Side-chain swaps in an antibody Fv modelled against nucleoid-associated protein CBD38_00230

The site on the bacterial nucleoid-associated protein CBD38_00230 confronts a binder with two kinds of chemistry. Its helices mix methionine, leucine and isoleucine with glutamine and lysine, while the stretch toward the C-terminus is rich in acidic residues. An antibody has to cover nonpolar surface here without stranding the nearby polar groups away from water.

Target sequence: MADLKNIMAAAQRMQEGIKEAQDKLKQQRVDINVGANAVKLTMQGDYKIENLEIDASARQHPDLTKMIISAVNQGIEKVTDNQKKQILELAKDINMDDVTGGEDSSE

Starting Fv: VH: EVQLVESGGGLVQPGGSLRLSCAASGFTSDILSMHWVRQAPGKGLEWVASIIWDVGVGYYADSVKGRFTISADTSKNTAYLQMNSLRAEDTAVYYCARLVLAPGSAYFYWGQGTLVTVSS VL: DIQMTQSPSSLSASVGDRVTITCRASQSIGRSLAWYQQKPGKAPKLLIYSATSLESGVPSRFSGSRSGTDFTLTISSLQPEDFATYYCQQIGLVLTTFGQGTKVEIK

Backbone model:
């Protein structure tokens, strides 16, 4: 059985691993398309807009501003949802028995 | 002395808002996650929300998703539950709990609970 | 998500009876299960952690066991103070699920 210091160190490594995964996710990109390619947007995982393309046919569209707002909002939602889901999958894979040094019970 | 102290419960009208607090003290290990669990009168225990402490990401039961927000102030060792658009079915005792790791074990340490009543 | 199916929902028993309460997990959770006793107007009291480990100060008539995804709380000789509602809980870093509860009533 592990002593308290070993358990605290394992818990700290677990927290650091989750935080490292969060940091890596901030570097990923999502692509958003509004109005059948009228507005295309690429957003980074830290919510920075890397690229915004407006199709030539859409530049005079009376709703252009609304389409851009929609693209930004969809990007923010998608980045946020992706990060939450991927961090949850990592957290689900954590084996509490391994972290606490518990005796592995036969299954 | 190890403590989890909930506060902020009370009487509120439907559609109203309330913020619960849970202050942790006296623990020898760092907080990994904090949780809210509720129990409606005469009903069972229902998980409400959890937060991964240092990451600050919250997760919610379907029954409260979009209405409740869990957050943390790590400098104060305090978790919060912001409850918006409250409904009569949200009436419950709300318990705060933290995950505790010990040799060979993982378990919840529970607070005393705070009553939230949603009624006209 | 993990579902915990607890049975029975209630039972009637006499002082001295052996009582058995079961929980089944919808997928493997290892030993990450706790059992609680709750009396009206009080917070849940931990009885068993890590499926089989007795919490300090809990009488030895309480025991927990595991076979795969099936978990059992046993009270070997029911006492007057044991009439209460019992819950199982799956323990995770983030997500946690409770059984529906078992009310143990005096016959």
């Amino acid at each position: 059985m592990a002593d308290l210091k070993n358990i605290m160190a394992a818990a700290q490594r677990m927290q650091e691993g989750i935080k490292e995964a969060q940091d890596k996710l901030k570097q990923q990109r999502v692509d958003i398309n509004v109005g059948a390619n009228a507005v295309k947007l690429t957003m980074q995982g830290d919510y920075k807009i890397e690229n915004l393309e407006i199709d030539a046919s859409a530049r005079q569209h009376p709703d252009l501003t609304k389409m851009i707002i929609s693209a930004v909002n969809q990007g923010i939602e998608k980045v946020t949802d992706n990060q939450k889901k991927q961090i949850l999958e990592l957290a689900k894979d954590i084996n509490m028995d391994d972290v606490t040094g518990g005796e592995d019970s036969s299954e | 002395e190890v403590q989890l102290v909930e506060s902020g419960g009370g009487l509120v009208q439907p559609g109203g808002s309330l913020r619960l607090s849970c202050a942790a003290s006296g623990f020898t290990s760092d907080i990994l996650s904090m949780h809210w669990v509720r129990q409606a009168p005469g009903k069972g225990l229902e998980w409400v929300a959890s937060i991964i402490w240092d990451v600050g990401v919250g997760y919610y039961a379907d029954s409260v998703k979009g209405r409740f927000t869990i957050s943390a102030d790590t400098s104060k060792n305090t978790a919060y539950l912001q409850m918006n658009s409250l409904r009569a079915e949200d009436t419950a005792v709300y318990y705060c709990a933290r995950l505790v790791l010990a040799p060979g074990s993982a378990y919840f340490y529970w607070g005393q609970g705070t009553l939230v009543t949603v009624s006209s | 998500d993990i579902q915990m199916t607890q049975s029975p929902s209630s039972l009637s028993a006499s002082v001295g009876d052996r009582v058995t309460i079961t929980c089944r997990a919808s997928q493997s959770i290892g030993r990450s299960l706790a059992w609680y006793q709750q009396k009206p107007g009080k917070a849940p009291k931990l009885l068993i952690y890590s499926a089989t480990s007795l919490e300090s100060g809990v009488p030895s008539r309480f025991s927990g066991s595991r076979s795969g995804t099936d978990f059992t709380l046993t009270i070997s000789s029911l006492q007057p103070e044991d009439f209460a509602t019992y819950y199982c809980q799956q323990i995770g870093l983030v997500l946690t699920t409770f059984g529906q509860g078992t009310k143990v009533e005096i016959k």

All structures were generated by modelling, and the effects on binding were predicted from them rather than measured. Residues are numbered sequentially along each chain, not by an antibody scheme.

In the starting model, heavy-chain Leu32, Val55 and Pro103 and light-chain Leu93 lay along the target's N-terminal helix. Heavy-chain Val57 and Tyr59 and light-chain Val94 and Leu95 gathered around target Lys84 and Leu88, and light-chain Arg31 formed a salt bridge with target Asp97. This design served as the first running best.

(1) Heavy-chain Gly58Arg ranked far worse than the running best. The glycine, in CDR-H2, had only grazed target Lys84, and the mutant could not be placed reliably on the target. A long cationic side chain may have been unwelcome near that lysine, or the loop may have needed glycine's flexibility.

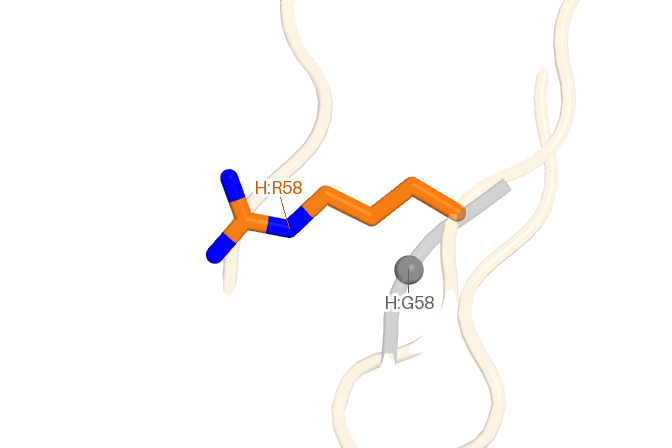
Heavy-chain Gly58Arg is shown with the old residue in gray and the new in orange; target residues, blue in the close-ups, are too distant to appear here. Here and below, any dashes link polar atoms that lie close in one sampled model; the text counts only contacts that most of the models share.

(2) Heavy-chain Ser29Arg and Leu32Glu, made together in CDR-H1, were predicted to be severely damaging. Ser29 had made no consistent contact, whereas Leu32 had rested against target Ala11, Met14 and Gln15. No dependable complex emerged. A carboxylate on that largely nonpolar patch was a plausible cause, but the two swaps were not separated.

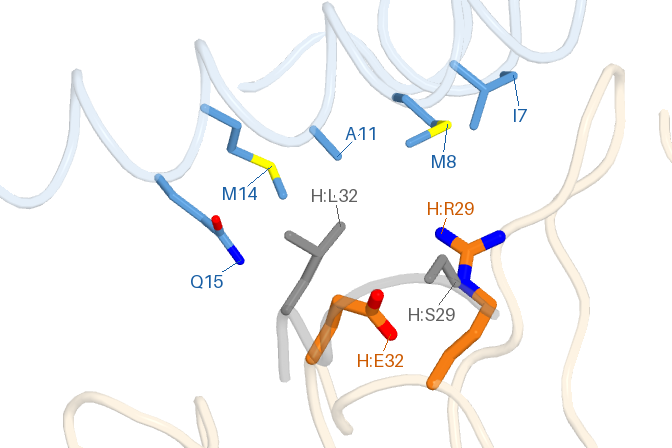
Heavy-chain Ser29Arg and Leu32Glu are shown with target Ile7, Met8, Ala11, Met14 and Gln15.

(3) With heavy-chain Leu32Val, predicted affinity was lower. Valine preserved the nonpolar character but is one carbon shorter, so it may have fallen short of target Ala11, Met14 and Gln15. The mutant's placement was too uncertain to confirm this.

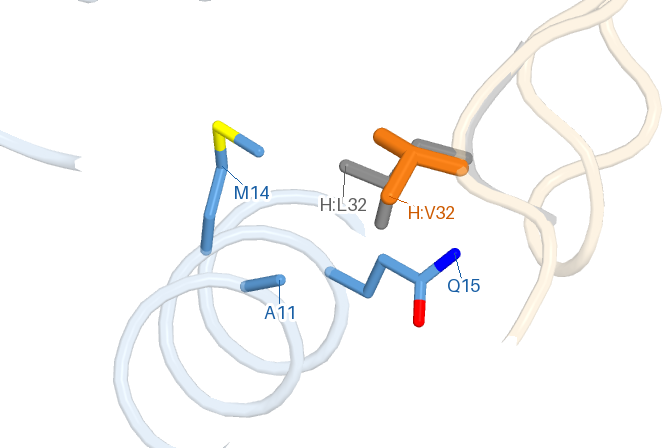
Heavy-chain Leu32Val is shown with target Ala11, Met14 and Gln15.

(4) Heavy-chain Leu32Ile was predicted to be tolerated, ranking about level with the running best. Isoleucine kept the contact with target Met14 but not those with Ala11 and Gln15, while light-chain Leu93 picked up target Ala91. Taken with the valine result, this suggested that a nonpolar side chain of leucine's size mattered more than its branching. Leucine was retained.

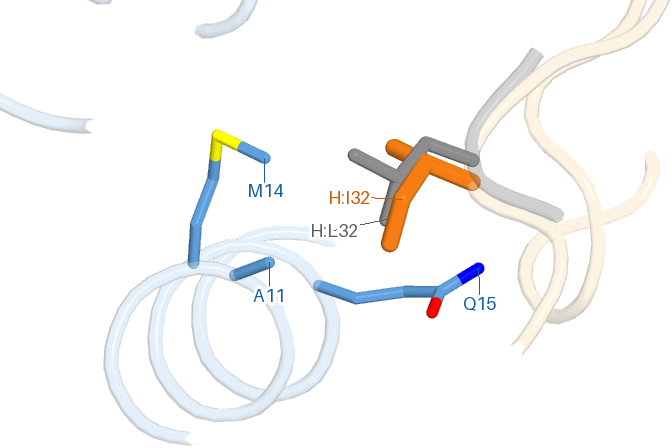
Heavy-chain Leu32Ile is shown with target Ala11, Met14 and Gln15.

(5) The light-chain Ser32Leu mutant ranked worse. This CDR-L1 serine had sat at the margin of target Met96 and Asp97, and the leucine version gave no trustworthy arrangement. A small polar residue probably suited the space beside the aspartate better than a bulky hydrocarbon did.

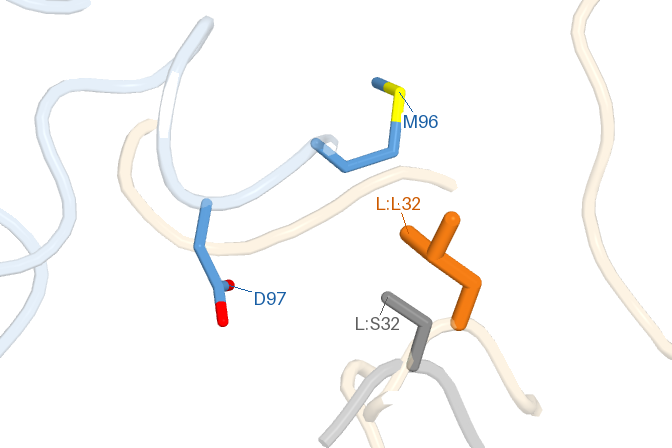
Light-chain Ser32Leu is shown with target Met96 and Asp97.

(6) Heavy-chain Leu99Ile lowered predicted affinity. The leucine, in CDR-H3, had made only glancing contact with target Met96, and the mutant's binding mode was unresolved. The contacts did not explain the loss, although branching nearer the backbone might have disturbed the loop.

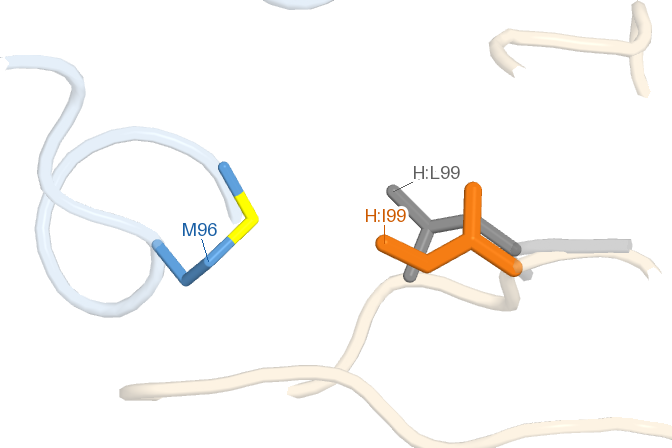
Heavy-chain Leu99Ile is laid onto the earlier design's pose beside target Met96.

(7) Heavy-chain Thr28Trp was predicted to be advantageous. Threonine at this CDR-H1 position had scarcely reached target Met8, whereas tryptophan lay against both Leu4 and Met8. The broad indole ring presumably covered nonpolar helix surface that the small polar residue had left open. This mutant became the running best.

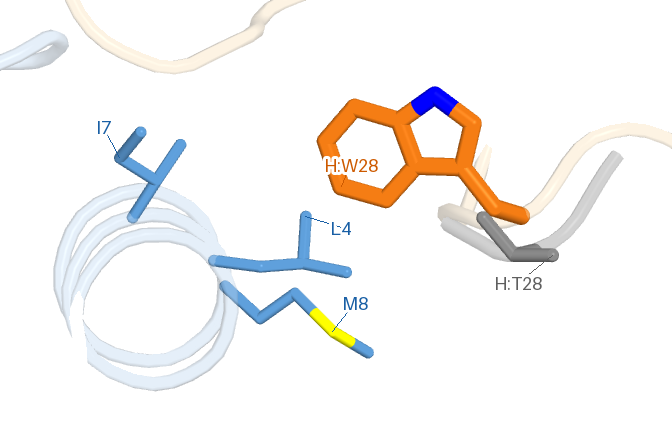
Heavy-chain Thr28Trp is shown with target Leu4, Ile7 and Met8.

(8) Light-chain Arg31Trp ranked far worse. In the running best, this CDR-L1 arginine had hydrogen-bonded through its backbone to target Asp97, lain against Gly102 and Glu103, and bonded to the Glu103 backbone. The mutant could not be positioned with confidence. A rigid, uncharged ring was probably a poor substitute for a flexible cation beside so acidic a loop.

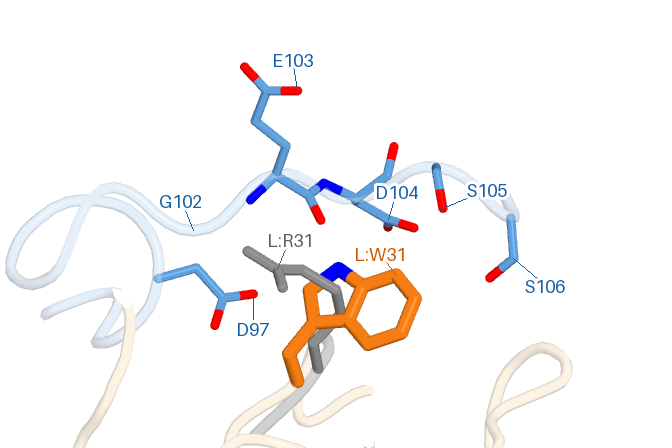
Light-chain Arg31Trp is shown with target Asp97 and the stretch from Gly102 to Ser106.

(9) Predicted affinity was higher with heavy-chain Asp54Phe. The CDR-H2 aspartate had hydrogen-bonded to target Gln15, while phenylalanine spread across Gln15, Ile18 and Lys19. Elsewhere, heavy-chain Leu101 gained target Ile7 and heavy-chain Leu32 lost target Ala11. Covering the isoleucine and the hydrocarbon stems of its polar neighbours apparently outweighed the lost hydrogen bond. The swap was carried forward alongside heavy-chain Trp28.

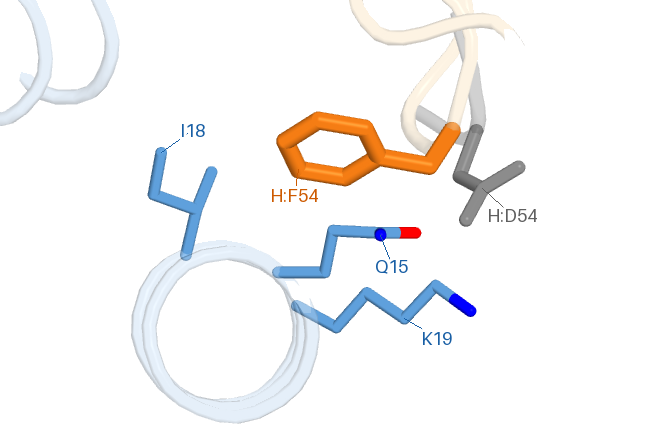
Heavy-chain Asp54Phe is shown with target Gln15, Ile18 and Lys19.

(10) Heavy-chain Val55Asn was predicted to be strongly damaging. The CDR-H2 valine had nestled against target Ile18, Lys19 and Gln22, with a hydrogen bond from its backbone to Gln22. Asparagine touched and bonded to Gln22 alone. Among other shifts, heavy-chain Tyr59 lost its bond to the target Leu88 backbone. As at the adjacent position, nonpolar coverage of this helix seemed to be worth more than a polar side chain.

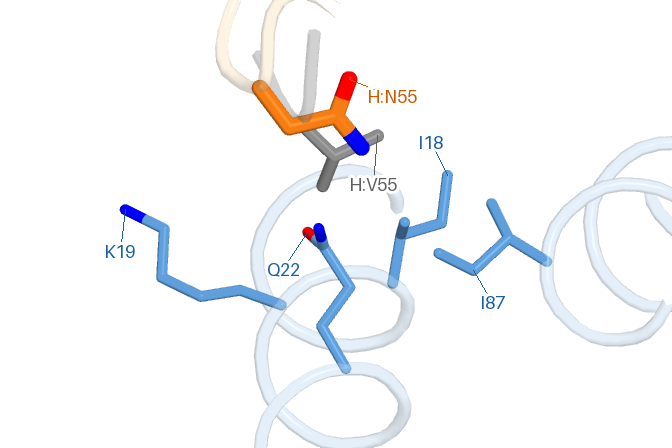
Heavy-chain Val55Asn is shown with target Ile18, Lys19, Gln22 and Ile87.

(11) For light-chain Arg31Leu, predicted affinity was far lower. Leucine still touched target Asp97, but the backbone hydrogen bond to it and the contact with Glu103 were gone. Light-chain Leu95 also left target Lys92, and new heavy-chain contacts with target Ala11 and Ile18 did not compensate. Both aromatic and aliphatic replacements had now fared badly, which pointed to a need for arginine's charge and hydrogen-bonding reach.

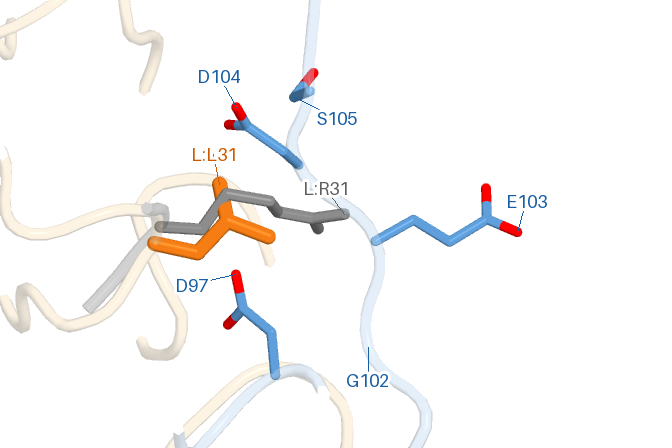
Light-chain Arg31Leu is shown with target Asp97 and the stretch from Gly102 to Ser105.

(12) Light-chain Leu93Asp ranked far worse. The CDR-L3 leucine had leaned on target Met14, and no reliable complex was obtained with aspartate. A short, charged group offers methionine little nonpolar surface and is costly to remove from water, which likely accounted for the drop.

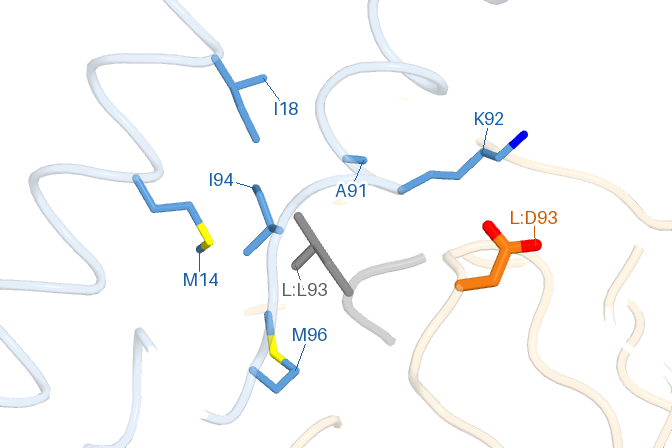
Light-chain Leu93Asp is laid onto the earlier design's pose among target Met14, Ile18, Ala91, Lys92, Ile94 and Met96.

(13) Heavy-chain Ser105Arg left predicted affinity essentially unchanged. Serine and arginine alike only brushed target Thr100 from this CDR-H3 position, and heavy-chain Leu101 lost its contact with target Ile7. The added charge found no acidic partner, which may be why it brought no benefit. The swap was not kept.

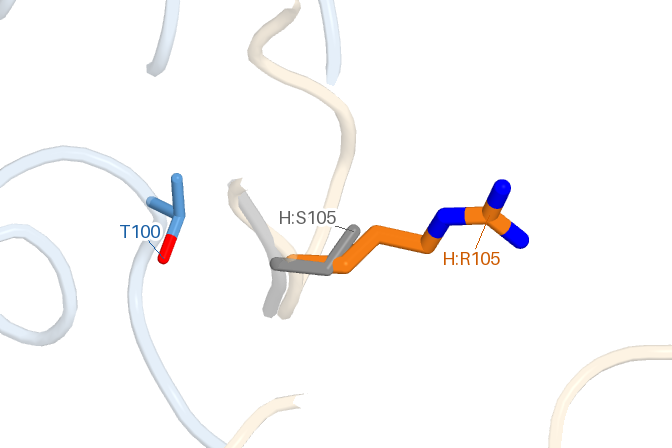
Heavy-chain Ser105Arg is shown with target Thr100.

(14) Heavy-chain Pro103Asn was predicted to be highly damaging. The proline ring had sat against target Ile7, which asparagine hardly reached. The swap removed a nonpolar contact and may also have loosened CDR-H3, since proline restricts the backbone.

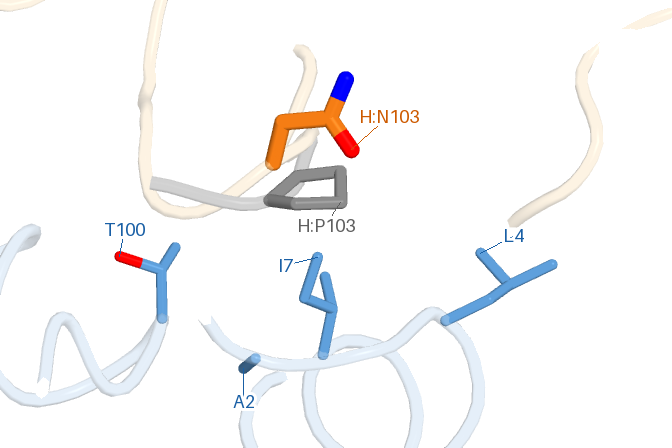
Heavy-chain Pro103Asn is shown with target Ala2, Leu4, Ile7 and Thr100.

(15) Heavy-chain Ser105Gly combined with light-chain Gly30Arg ranked better. Light-chain Gly30 had only skimmed target Asp97, whereas the arginine lay against Asn95 and Asp97 and formed salt bridges with Asp97 and Asp98. Light-chain Ser32 also gained a hydrogen bond to target Asn95. Heavy-chain position 105 stayed at the fringe of target Thr100, and heavy-chain Gly104 lost its backbone bond to that residue. Charge pairing was the likelier source of the gain, but neither swap was tested alone. Both entered the running best.

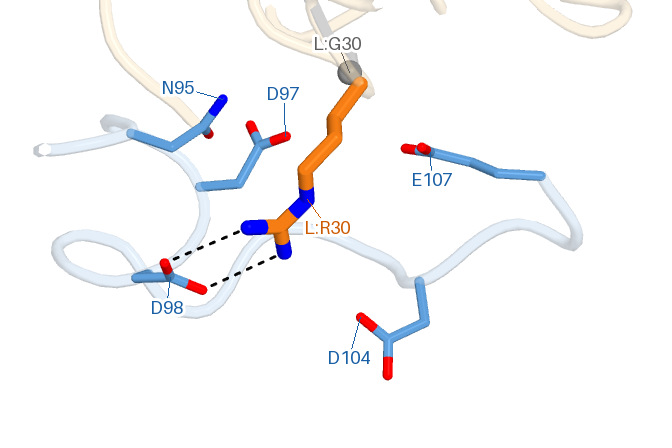
Light-chain Gly30Arg is shown with target Asn95, Asp97, Asp98, Asp104 and Glu107.

(16) Heavy-chain Pro103Trp combined with light-chain Arg30Glu gave much lower predicted affinity. The proline had contacted target Asp3 and Ile7, the arginine had paired with target Asp97 and Asp98, and the double mutant had no credible placement. Glutamate would be expected to repel those aspartates, and tryptophan might have crowded the helix, but their shares of the loss could not be told apart.

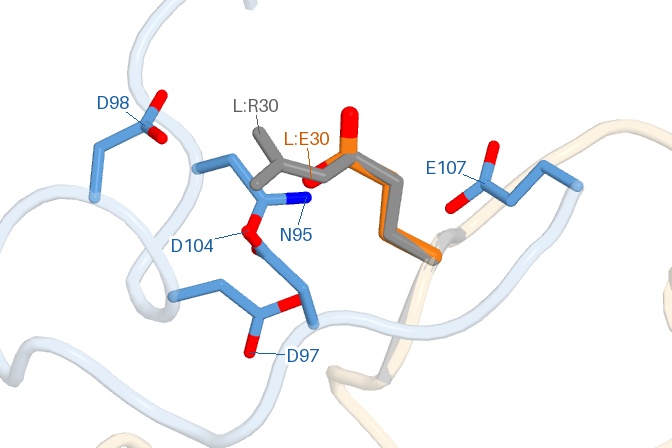
Light-chain Arg30Glu is laid onto the earlier design's pose near target Asn95, Asp97, Asp98, Asp104 and Glu107.

(17) The heavy-chain Gly105Leu mutant ranked worse. Like glycine, leucine made only marginal contact with target Thr100. Heavy-chain Leu101 lost target Ile7, yet heavy-chain Pro103 gained target Leu4, heavy-chain Gly104 recovered its bond to target Thr100, and light-chain Ser32 bonded to target Asp97. These mixed changes did not account for the decline, and glycine stayed.

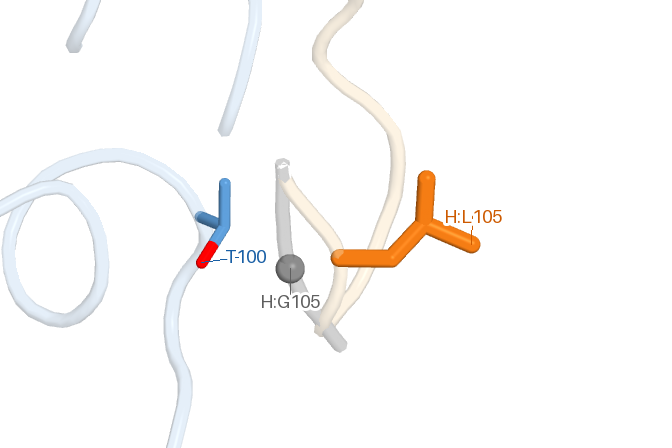
Heavy-chain Gly105Leu is shown with target Thr100.

The best design overall was mutant 15, which carried heavy-chain Thr28Trp, Asp54Phe and Ser105Gly and light-chain Gly30Arg. It ranked far better than the starting Fv, and its interface was predicted with confidence.

Final Fv: VH: EVQLVESGGGLVQPGGSLRLSCAASGFWSDILSMHWVRQAPGKGLEWVASIIWFVGVGYYADSVKGRFTISADTSKNTAYLQMNSLRAEDTAVYYCARLVLAPGGAYFYWGQGTLVTVSS VL: DIQMTQSPSSLSASVGDRVTITCRASQSIRRSLAWYQQKPGKAPKLLIYSATSLESGVPSRFSGSRSGTDFTLTISSLQPEDFATYYCQQIGLVLTTFGQGTKVEIK

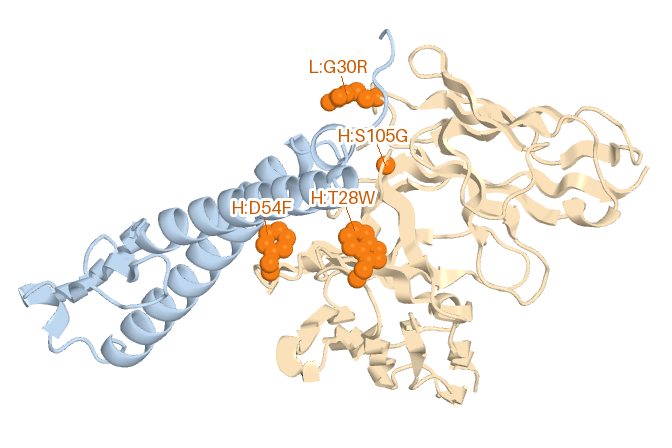
The whole final complex is shown with the target in pale blue, the binder in pale orange and the side chains that differ from the start as orange spheres.

Along the target's N-terminal helix, the predictions favored nonpolar coverage. This meant aromatic rings at heavy-chain 28, over target Leu4 and Met8, and at heavy-chain 54, over target Gln15, Ile18 and Lys19. It also meant leucine or isoleucine at heavy-chain 32, valine at heavy-chain 55, proline at heavy-chain 103 and leucine at light-chain 93. Heavy-chain Val57 and Tyr59 and light-chain Leu95 covered the patch of target Lys84, Leu88 and Lys92, though they were never varied.

Against the acidic stretch from target Asp97 onward, the predictions favored positive charge and hydrogen bonding: arginine at light-chain 31, serine at light-chain 32 and, on the evidence of paired swaps only, arginine at light-chain 30. They disfavored polar or charged replacements for the nonpolar helix contacts, hydrophobic or probably acidic residues at these CDR-L1 positions, and arginine in place of heavy-chain Gly58. Even lightly engaged positions were sensitive, as isoleucine at heavy-chain 99 and leucine at heavy-chain 105 both lowered predicted affinity.